# Nanobody swaps against a Clostridium DUF4393 protein

A largely helical surface that mixes charged, polar and greasy side chains poses a chemical problem: a binder must cover the hydrocarbon without stranding polar groups that water would otherwise satisfy. Here a nanobody (VHH) faced such a site on a DUF4393 domain-containing protein from Clostridium. All structures and binding outcomes below were predicted, and none was measured.

Target sequence: MCNGIDQLAGAVGKFLEVVPDLYDDTLKPAAKESGKALSRIPRIINAALAPLDIWILNKEYNIEETKKLLAKKLENVEPEKIVPPEPYVAVPALQAISYSMNSEELRNMYANLLANSMNSDLKDSVHPSFVEIIKQLSPFDATLLNLLSTNKDLSFPIIKIRYTLSESNSEGVDYKKHIVDPSLGITLDNTDKYAISIDNLIRLHLIEVSYEKRLVDTSKYANIETSNIVQIIKSSVKSPHYTYFKIMQGLLNISPLGNSFIENCVV

Starting nanobody: EVQLVESGGGLVQPGGSLRLSCVGSGRYFDNLLVGWYRQAPGQEPEFLARIYLTLLAQYADSVKGRFTISRDLAKSTVYLQMDYLKPEDTAVYYCNAENGRLGVNAWGQGTQVTVSS

Backbone model:
Amino acid sequence: MCNGIDQLAGAVGKFLEVVPDLYDDTLKPAAKESGKALSRIPRIINAALAPLDIWILNKEYNIEETKKLLAKKLENVEPEKIVPPEPYVAVPALQAISYSMNSEELRNMYANLLANSMNSDLKDSVHPSFVEIIKQLSPFDATLLNLLSTNKDLSFPIIKIRYTLSESNSEGVDYKKHIVDPSLGITLDNTDKYAISIDNLIRLHLIEVSYEKRLVDTSKYANIETSNIVQIIKSSVKSPHYTYFKIMQGLLNISPLGNSFIENCVV
Amino acid sequence: EVQLVESGGGLVQPGGSLRLSCVGSGRYFDNLLVGWYRQAPGQEPEFLARIYLTLLAQYADSVKGRFTISRDLAKSTVYLQMDYLKPEDTAVYYCNAENGRLGVNAWGQGTQVTVSS
């Protein structure tokens, strides 16, 4: 016998189908007339999650809290489009929601992921890796990625600061990496927090950063280069050997995986 | 569509406090960059503060240290706590919510704040 956790027998299709009679003609007309139509969404969510009961019966999942989050995320989805999620997405997401109690940012991402996996228009775009990616984000990482997602552009200016022997002699050290536009909320006091966050987003392949490439329109670096961050560092920080202050322009891109992640977990 | 409803304005004495609320509706409200602006009669609109999710806030220098923006994602509400109010803080206060990826730029109707003795 397996370790008490059996795979769904007869597989995904039969147990994961939404029973159509939960949205029958009698339910739909009554909900419309009563003015409390939205109270039917919890029942539809219950039916869509019912095929997963065998996976969750022996666990202390936050099922009722999860249903509340789903009701909010699915409130504008046509009831007939709310379908059972695939177990390979839904089970890990349910577990993760149960463990993310102290972060609204992370819990919101898991809820978006689960809700999108239950929307017949969107479920095919949900990649299996997204739950594991969210597990490796801090709340601040999630916030930064969300802020990047508010722009139409997928490419952003970024710099690092080096100190070298001279303008022409590139021997030196990196002093600060991953300085972004101040419109993204970076200040002198939080530069290290941004650098750590950006490194984690790179590791997860949600973004890509290169200091061998830059934006064609170099005027987009002006806000960074004239910022208090850069100006104070230039005027007040000294290296004992490497005295030449040098800015290295770079390029931050949201990767194709990162854009898909934003569409499924952030928005 | 995103709709915003401000509340919490009123008359207050100098040195007093008020908390403004901006309640949002719509599927994507939690993904919007939400901010507060104010406009006094005959003046240009002034940016005050903005917040994304609950952790990243920015303030105008004119209100830094006196105003605090915060957000409750569960209630779809953004707050502006205004302390040590001065007569020059008298204005109509507006909530704005935007997201360039989603093509959203929404404004509330405004709430009046009057600071006078």
């Amino acid at each position: 016998m397996c370790n008490g956790i059996d795979q769904l027998a007869g597989a995904v299709g039969k147990f994961l189908e939404v029973v159509p009679d939960l949205y029958d003609d009698t339910l739909k007309p009554a909900a419309k007339e009563s003015g409390k139509a939205l109270s039917r969404i919890p029942r539809i969510i219950n039916a869509a999650l019912a095929p997963l009961d065998i996976w969750i019966l022996n666990k202390e999942y936050n099922i009722e809290e999860t249903k509340k989050l789903l009701a909010k995320k699915l409130e504008n989805v046509e009831p007939e489009k709310i379908v059972p999620p695939e177990p390979y997405v839904a089970v890990p997401a349910l577990q993760a929601i149960s463990y993310s109690m102290n972060s609204e940012e992370l819990r919101n991402m898991y809820a978006n992921l689960l809700a999108n996996s239950m929307n017949s228009d969107l479920k095919d775009s949900v990649h299996p890796s997204f739950v594991e990616i969210i597990k490796q984000l801090s709340p601040f990482d999630a916030t930064l990625l969300n802020l990047l997602s508010t722009n139409k552009d997928l490419s952003f200016p970024i710099i690092k600061i080096r100190y070298t022997l001279s303008e022409s002699n590139s021997e030196g050290v990196d002093y600060k990496k991953h300085i972004v536009d101040p419109s993204l909320g970076i200040t002198l006091d939080n530069t290290d927090k941004y650098a750590i966050s950006i490194d984690n987003l790179i590791r997860l392949h949600l973004i890509e950063v290169s200091y061998e490439k830059r934006l064609v329109d170099t005027s987009k670096y002006a806000n960074i280069e004239t910022s208090n961050i850069v100006q104070i560092i230039k005027s007040s920080v000294k290296s004992p050997h490497y005295t030449y202050f040098k800015i290295m322009q770079g390029l931050l891109n949201i990767s194709p995986l990162g854009n898909s992640f934003i569409e499924n977990c952030v928005v | 569509e995103v709709q915003l409803v401000e509340s919490g304005g009123g008359l207050v004495q100098p040195g007093g406090s008020l908390r403004l609320s901006c309640v949002g509706s719509g599927r994507y409200f939690d993904n919007l960059l939400v901010g507060w602006y104010r406009q006094a009669p005959g003046q240009e609109p002034e940016f005050l503060a903005r917040i994304y999710l609950t952790l990243l806030a920015q303030y105008a220098d004119s209100v830094k240290g006196r105003f605090t923006i915060s957000r409750d994602l569960a209630k779809s509400t953004v707050y502006l706590q205004m302390d040590y109010l001065k007569p020059e803080d008298t204005a109509v206060y507006y909530c704005n919510a935007e997201n360039g990826r989603l093509g959203v730029n929404a404004w509330g109707q405004g709430t009046q704040v009057t600071v006078s003795s």

Numbering runs sequentially along each chain, without an antibody scheme. Every swap was in the binder, and each mutant was compared with the parent, the best design up to that point.

## 1. Gly100 to Asp, Arg101 to Gly, Leu102 to Ser

In CDR3, Gly100 and Arg101 made backbone hydrogen bonds with target Thr150. Arg101 also bonded to target Asn259 and the Ser149 backbone and lay against Ser149 and Ile262, while Leu102 grazed target Val267.

The mutant underperformed badly in silico, with no reliable pose. Losing the arginine was a plausible cause, though the swaps were not separated.

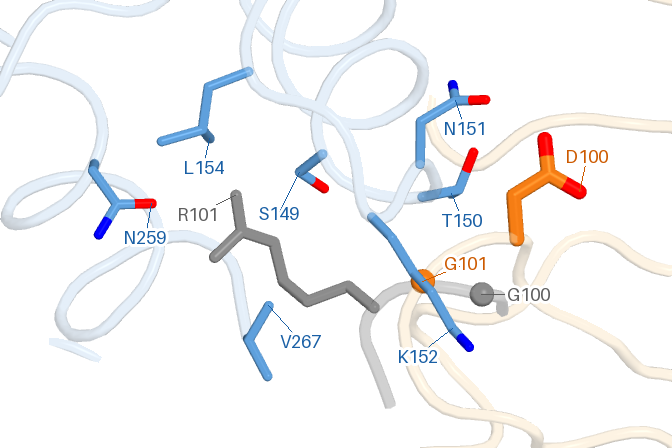
Arg101 to Gly and Gly100 to Asp, overlaid on the parent's pose near target Ser149, Thr150 and Asn259, with old side chains gray, new ones orange and target residues blue. Throughout, dashed lines are the polar contacts of just the one model drawn; the description keeps to bonds found in a majority of the models.

## 2. Leu55 to Ile

Leu55, in CDR2, rested against target Glu105, Pro139 and Thr143. In silico, the swap underperformed the parent.

Isoleucine reached target Phe140 but left Thr143. Binder Tyr52 lost its hold on target Asn146 and bonded to the Ser183 backbone instead, suggesting that the branched side chain fitted poorly in this version of the loop.

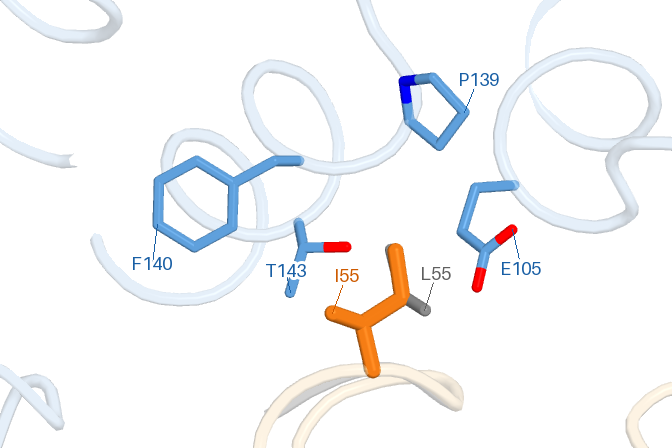
Leu55 to Ile, with target Glu105, Pro139, Phe140 and Thr143.

## 3. Tyr28 to Arg, Tyr52 to Ser, Thr54 to Tyr

Tyr28, in CDR1, leaned on target Val267. Tyr52 hydrogen-bonded to target Asn146 and covered Asn146, Leu147 and Thr150, and Thr54 bonded to target Glu105.

This combination heavily underperformed in silico and could not be placed with confidence. A bulky ring at 54 may have disrupted the bonding to Glu105, but the other swaps could also have contributed.

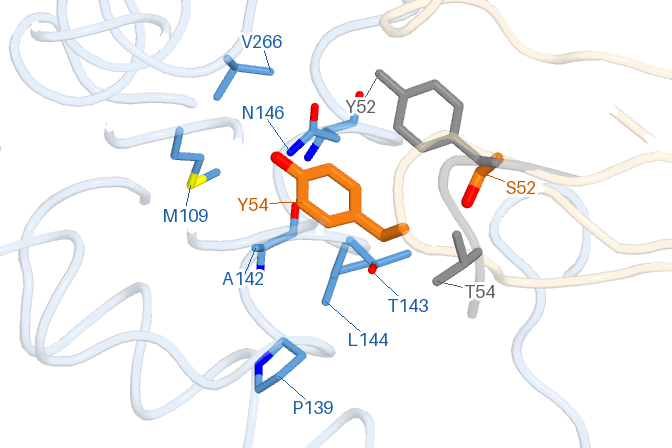
Thr54 to Tyr and Tyr52 to Ser, overlaid on the parent's pose near target Pro139, Thr143 and Asn146.

## 4. Tyr28 to His

The ring of Tyr28 lay against target Val267. With histidine there, the design underperformed in silico.

His28 only brushed the valine, and binder Tyr52 lost a hydrogen bond to target Asn146. The smaller, more polar ring probably made a poorer cover for a hydrophobic side chain.

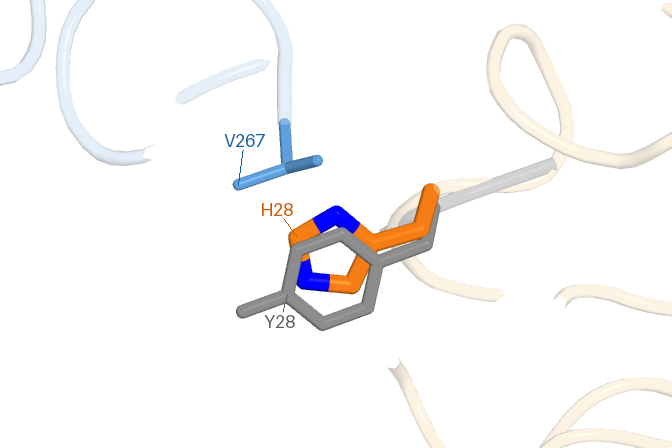
Tyr28 to His, with target Val267.

## 5. Leu55 to Tyr

Leu55 sat among target Glu105, Pro139 and Thr143. The parent outperformed this mutant in silico.

Tyr55 kept only Glu105, and the pose shifted. New hydrogen bonds formed to target Glu104 and Ser183, but binder Tyr28 left target Val267 and binder Tyr52 left target Leu147. The ring was probably too large for the space.

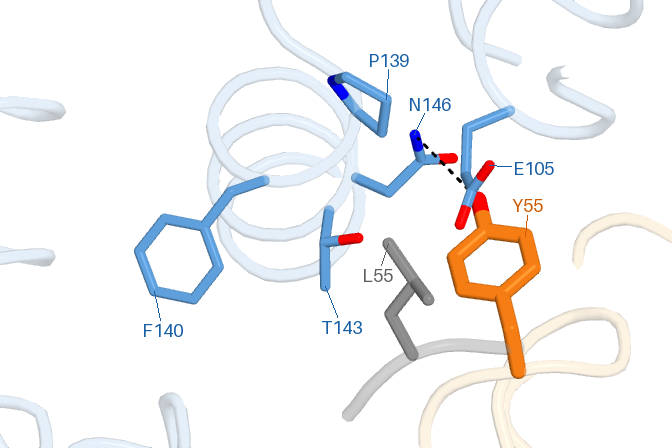
Leu55 to Tyr, with target Glu105, Pro139 and Thr143.

## 6. Tyr28 to Ile, Leu53 to Phe, Leu102 to Asn

Tyr28 covered target Val267, which Leu102 just reached, and Leu53 nestled against target Glu105, Thr143 and Asn146. In silico, the mutant underperformed by a wide margin.

No dependable pose emerged. Crowding at 53 and poorer cover for Val267 were both possible, and neither was isolated.

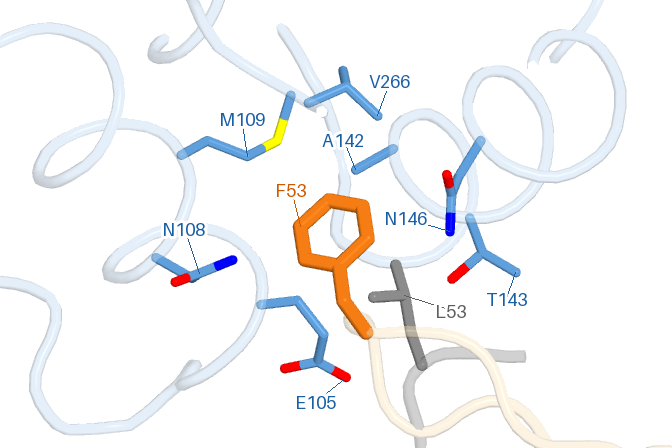
Leu53 to Phe, with target Glu105, Thr143 and Asn146.

## 7. Arg101 to Asn

Arg101 stretched along target Ser149 and Ile262 and hydrogen-bonded to Ser149, Thr150 and Asn259. This lone swap underperformed severely in silico, leaving no trustworthy pose.

Asparagine can also donate hydrogen bonds, but it is short and neutral. The site appeared to need arginine's reach or its charged tip.

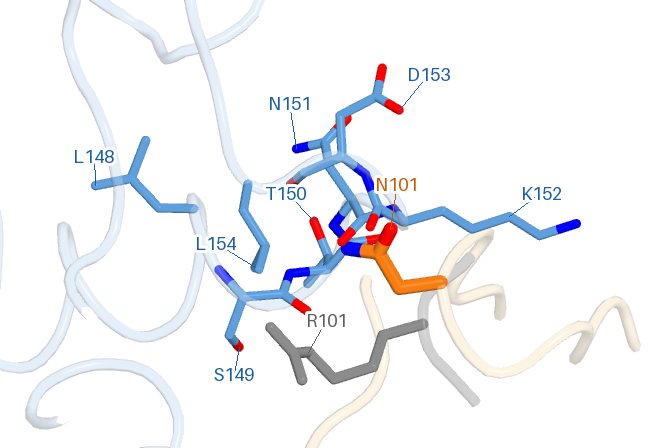
Arg101 to Asn, overlaid on the parent's pose near target Ser149, Thr150 and Asn151.

## 8. Tyr28 to Arg

Tyr28's partner on the target was Val267. The arginine mutant underperformed in silico.

Arg28 found no lasting contact. Binder Arg27 picked up target Lys73 and Asn116, and binder Asp30 formed a salt bridge with Lys73, but binder Tyr52 let go of target Asn146. As with histidine, a more polar residue seemed a poor match for valine.

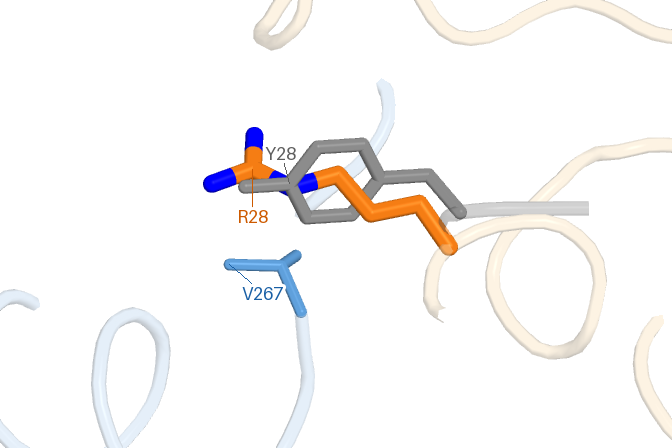
Tyr28 to Arg, with target Val267.

## 9. Tyr52 to Thr

Tyr52 spanned target Asn146, Leu147 and Thr150, hydrogen-bonding to the side chain and backbone of Asn146. The mutant outperformed the parent by a large margin in silico and replaced it.

Thr52 gave up those bonds and Thr150, fitting against target Thr143, Asn146 and Leu147. In CDR1, Asn31 gained hydrogen bonds to target Asn108 and Asn146, and Arg27 to target Asn116. Removing the ring may have let the neighbouring loop settle closer.

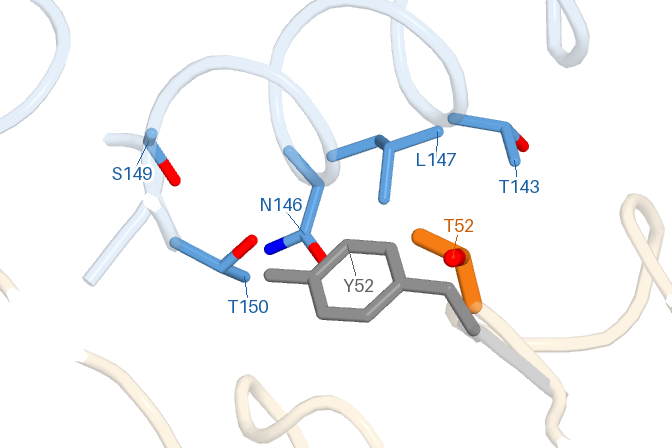
Tyr52 to Thr, with target Thr143, Asn146, Leu147 and Thr150.

## 10. Gly26 to Gln, Gln58 to Glu, Arg101 to His

Gly26 skimmed target Glu75, and Gln58 bonded to the backbone of target Pro182 and Ser183. Arg101 still contacted target Ser149, Ile262 and Asn259.

The result was marked underperformance in silico, without a credible pose. Shortening residue 101 was again a suspect, as was glutamate's inability to donate hydrogen bonds to backbone carbonyls.

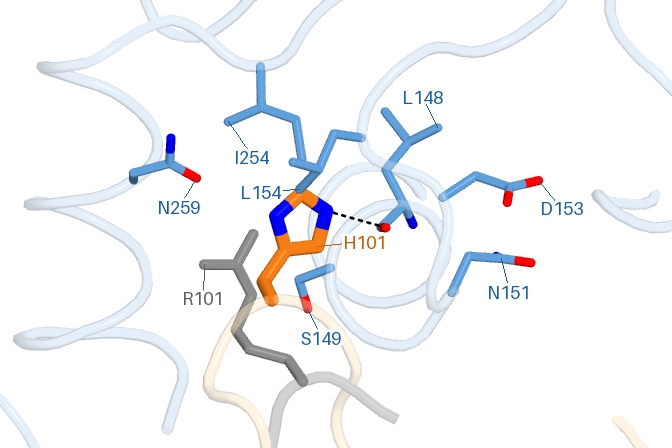
Arg101 to His, with target Ser149, Ile254 and Asn259.

## 11. Leu55 to Ile

Now in a parent carrying Thr52, Leu55 still touched target Glu105, Pro139 and Thr143. This time the swap outperformed in silico and was carried forward.

Ile55 reached target Phe140 while keeping Thr143 and the other partners. Binder Leu33 gained target Leu147, although the binder lost hydrogen bonds to target Asn108 and Pro182, and its Leu56 left Thr143. The contrast with mutant 2 suggested that isoleucine fitted only once residue 52 was smaller.

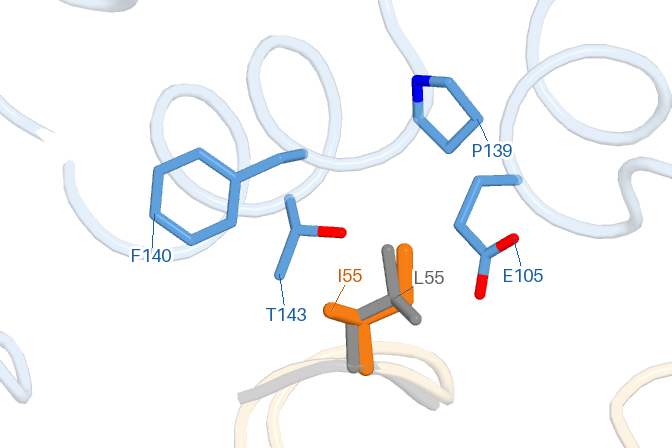
Leu55 to Ile, with target Glu105, Pro139, Phe140 and Thr143.

## 12. Thr54 to Ser, Gly100 to Lys, Val104 to Ile

Thr54 touched target Glu105 and bonded to it through side chain and backbone. Gly100 paired backbones with target Thr150, and Val104 had no consistent partner. Together the swaps outperformed in silico, giving a new parent.

Ser54 and Lys100 preserved those hydrogen bonds, and Ile104 stayed off the target. Binder Arg27 traded target Asn116 for Glu75 and the like-charged Lys73, while binder Ile55 lost target Phe140. These contacts did not clearly explain the gain, and no single swap could be credited.

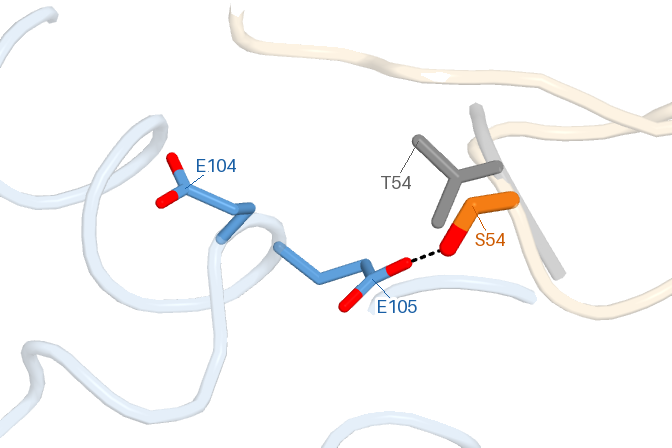
Thr54 to Ser, with target Glu104 and Glu105.

## 13. Ile55 to Val

Ile55 lay against target Glu105, Pro139 and Thr143. One carbon smaller, the mutant greatly underperformed in silico.

Val55 barely reached Glu105 and Thr143 and lost Pro139. Binder Asn31 and Leu33 also lost contacts with target Asn146 and Leu147, respectively. Valine was probably too short to seat the loop.

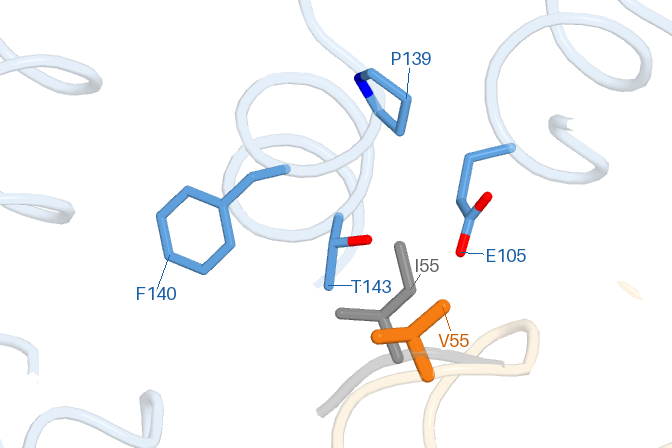
Ile55 to Val, with target Glu105, Pro139 and Thr143.

## 14. Arg27 to His, Ser54 to Gln, Gln58 to Arg

Arg27 hydrogen-bonded to target Lys73, Glu75 and Val267, and Ser54 to target Glu105. Gln58 bonded to the backbone of target Ser183 and rested on Gly185.

In silico the parent far outperformed this mutant, whose pose was uncertain. Each swap changed the length of a hydrogen-bonding residue, so any could have been responsible.

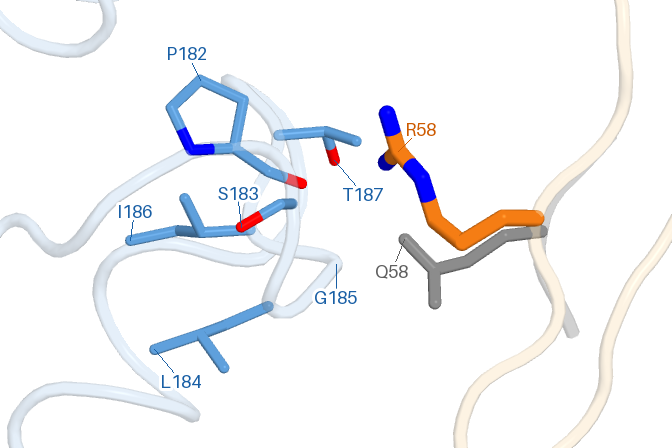
Gln58 to Arg, overlaid on the parent's pose near target Pro182, Ser183 and Gly185.

## 15. Tyr28 to Phe, Asp30 to Glu, Ile55 to Ala

Tyr28 covered target Val267, Asp30 formed a salt bridge with target Lys72, and Ile55 filled the space by target Glu105, Pro139 and Thr143. The trio underperformed sharply in silico and yielded no convincing pose.

Given the valine result, alanine at 55 was the likeliest cause, though it was never tested alone.

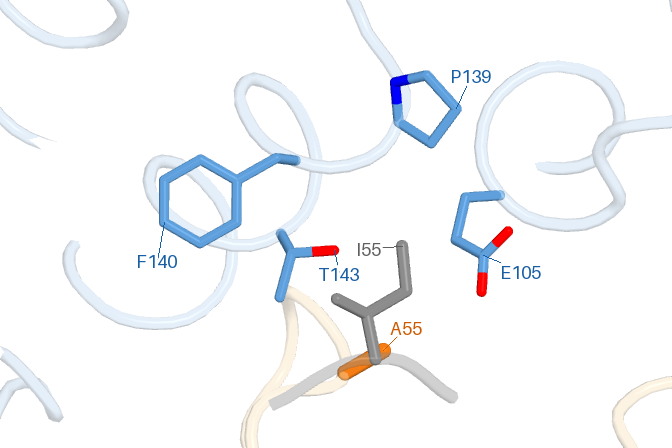
Ile55 to Ala, overlaid on the parent's pose near target Glu105, Pro139 and Thr143.

## 16. Thr52 to Ser, Leu56 to Glu, Lys100 to Arg

Thr52 sat against target Thr143, Asn146 and Leu147, Leu56 against target Gly185, and Lys100 paired backbones with target Thr150. Here the mutant underperformed steeply in silico, and no pose was well supported.

Losing threonine's methyl group or putting a charge at 56 may have spoiled the nonpolar fit, but the effects could not be told apart.

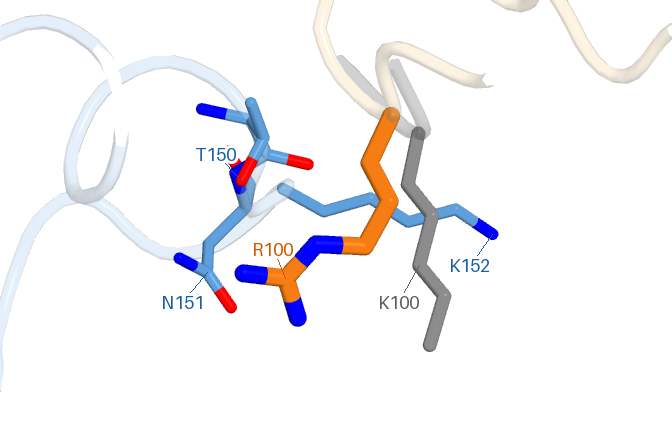
Lys100 to Arg, overlaid on the parent's pose near target Thr150, Asn151 and Lys152.

## What the target wants

The best design was mutant 12, carrying Thr52, Ser54, Ile55, Lys100 and Ile104. It far outperformed the starting nanobody in silico, with a confidently predicted interface.

Final nanobody: EVQLVESGGGLVQPGGSLRLSCVGSGRYFDNLLVGWYRQAPGQEPEFLARITLSILAQYADSVKGRFTISRDLAKSTVYLQMDYLKPEDTAVYYCNAENKRLGINAWGQGTQVTVSS

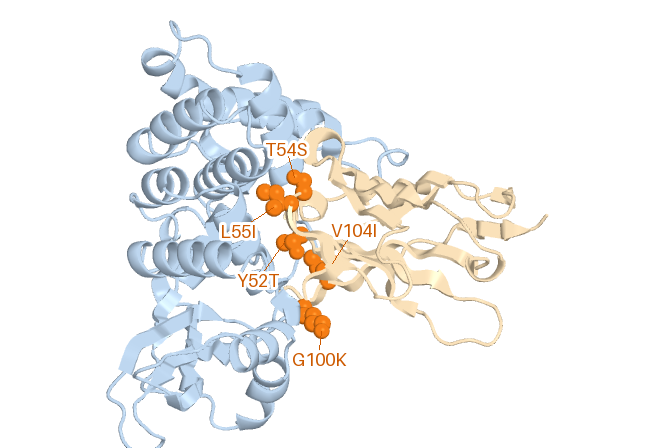
The final complex, with the target pale blue, the binder pale orange and side chains that differ from the start as orange spheres.

The predictions favored a compact CDR2 against the target's helices: threonine at 52 by Thr143, Asn146 and Leu147, a small hydroxyl residue at 54 for Glu105, and a mid-sized aliphatic residue at 55 by Pro139. Isoleucine beat leucine there only after Thr52 was in place. Binder Leu53 also lay in this patch, but was never varied alone.

On either side, the models favored Arg101 reaching target Ser149 and Asn259, and Tyr28 covering target Val267. Binder Asp30 paired with target Lys72 and the backbone at 100 with target Thr150, though neither was tested separately.

The predictions argued against shortening Arg101, placing histidine or arginine at 28, and making residue 55 as small as valine or as large as tyrosine.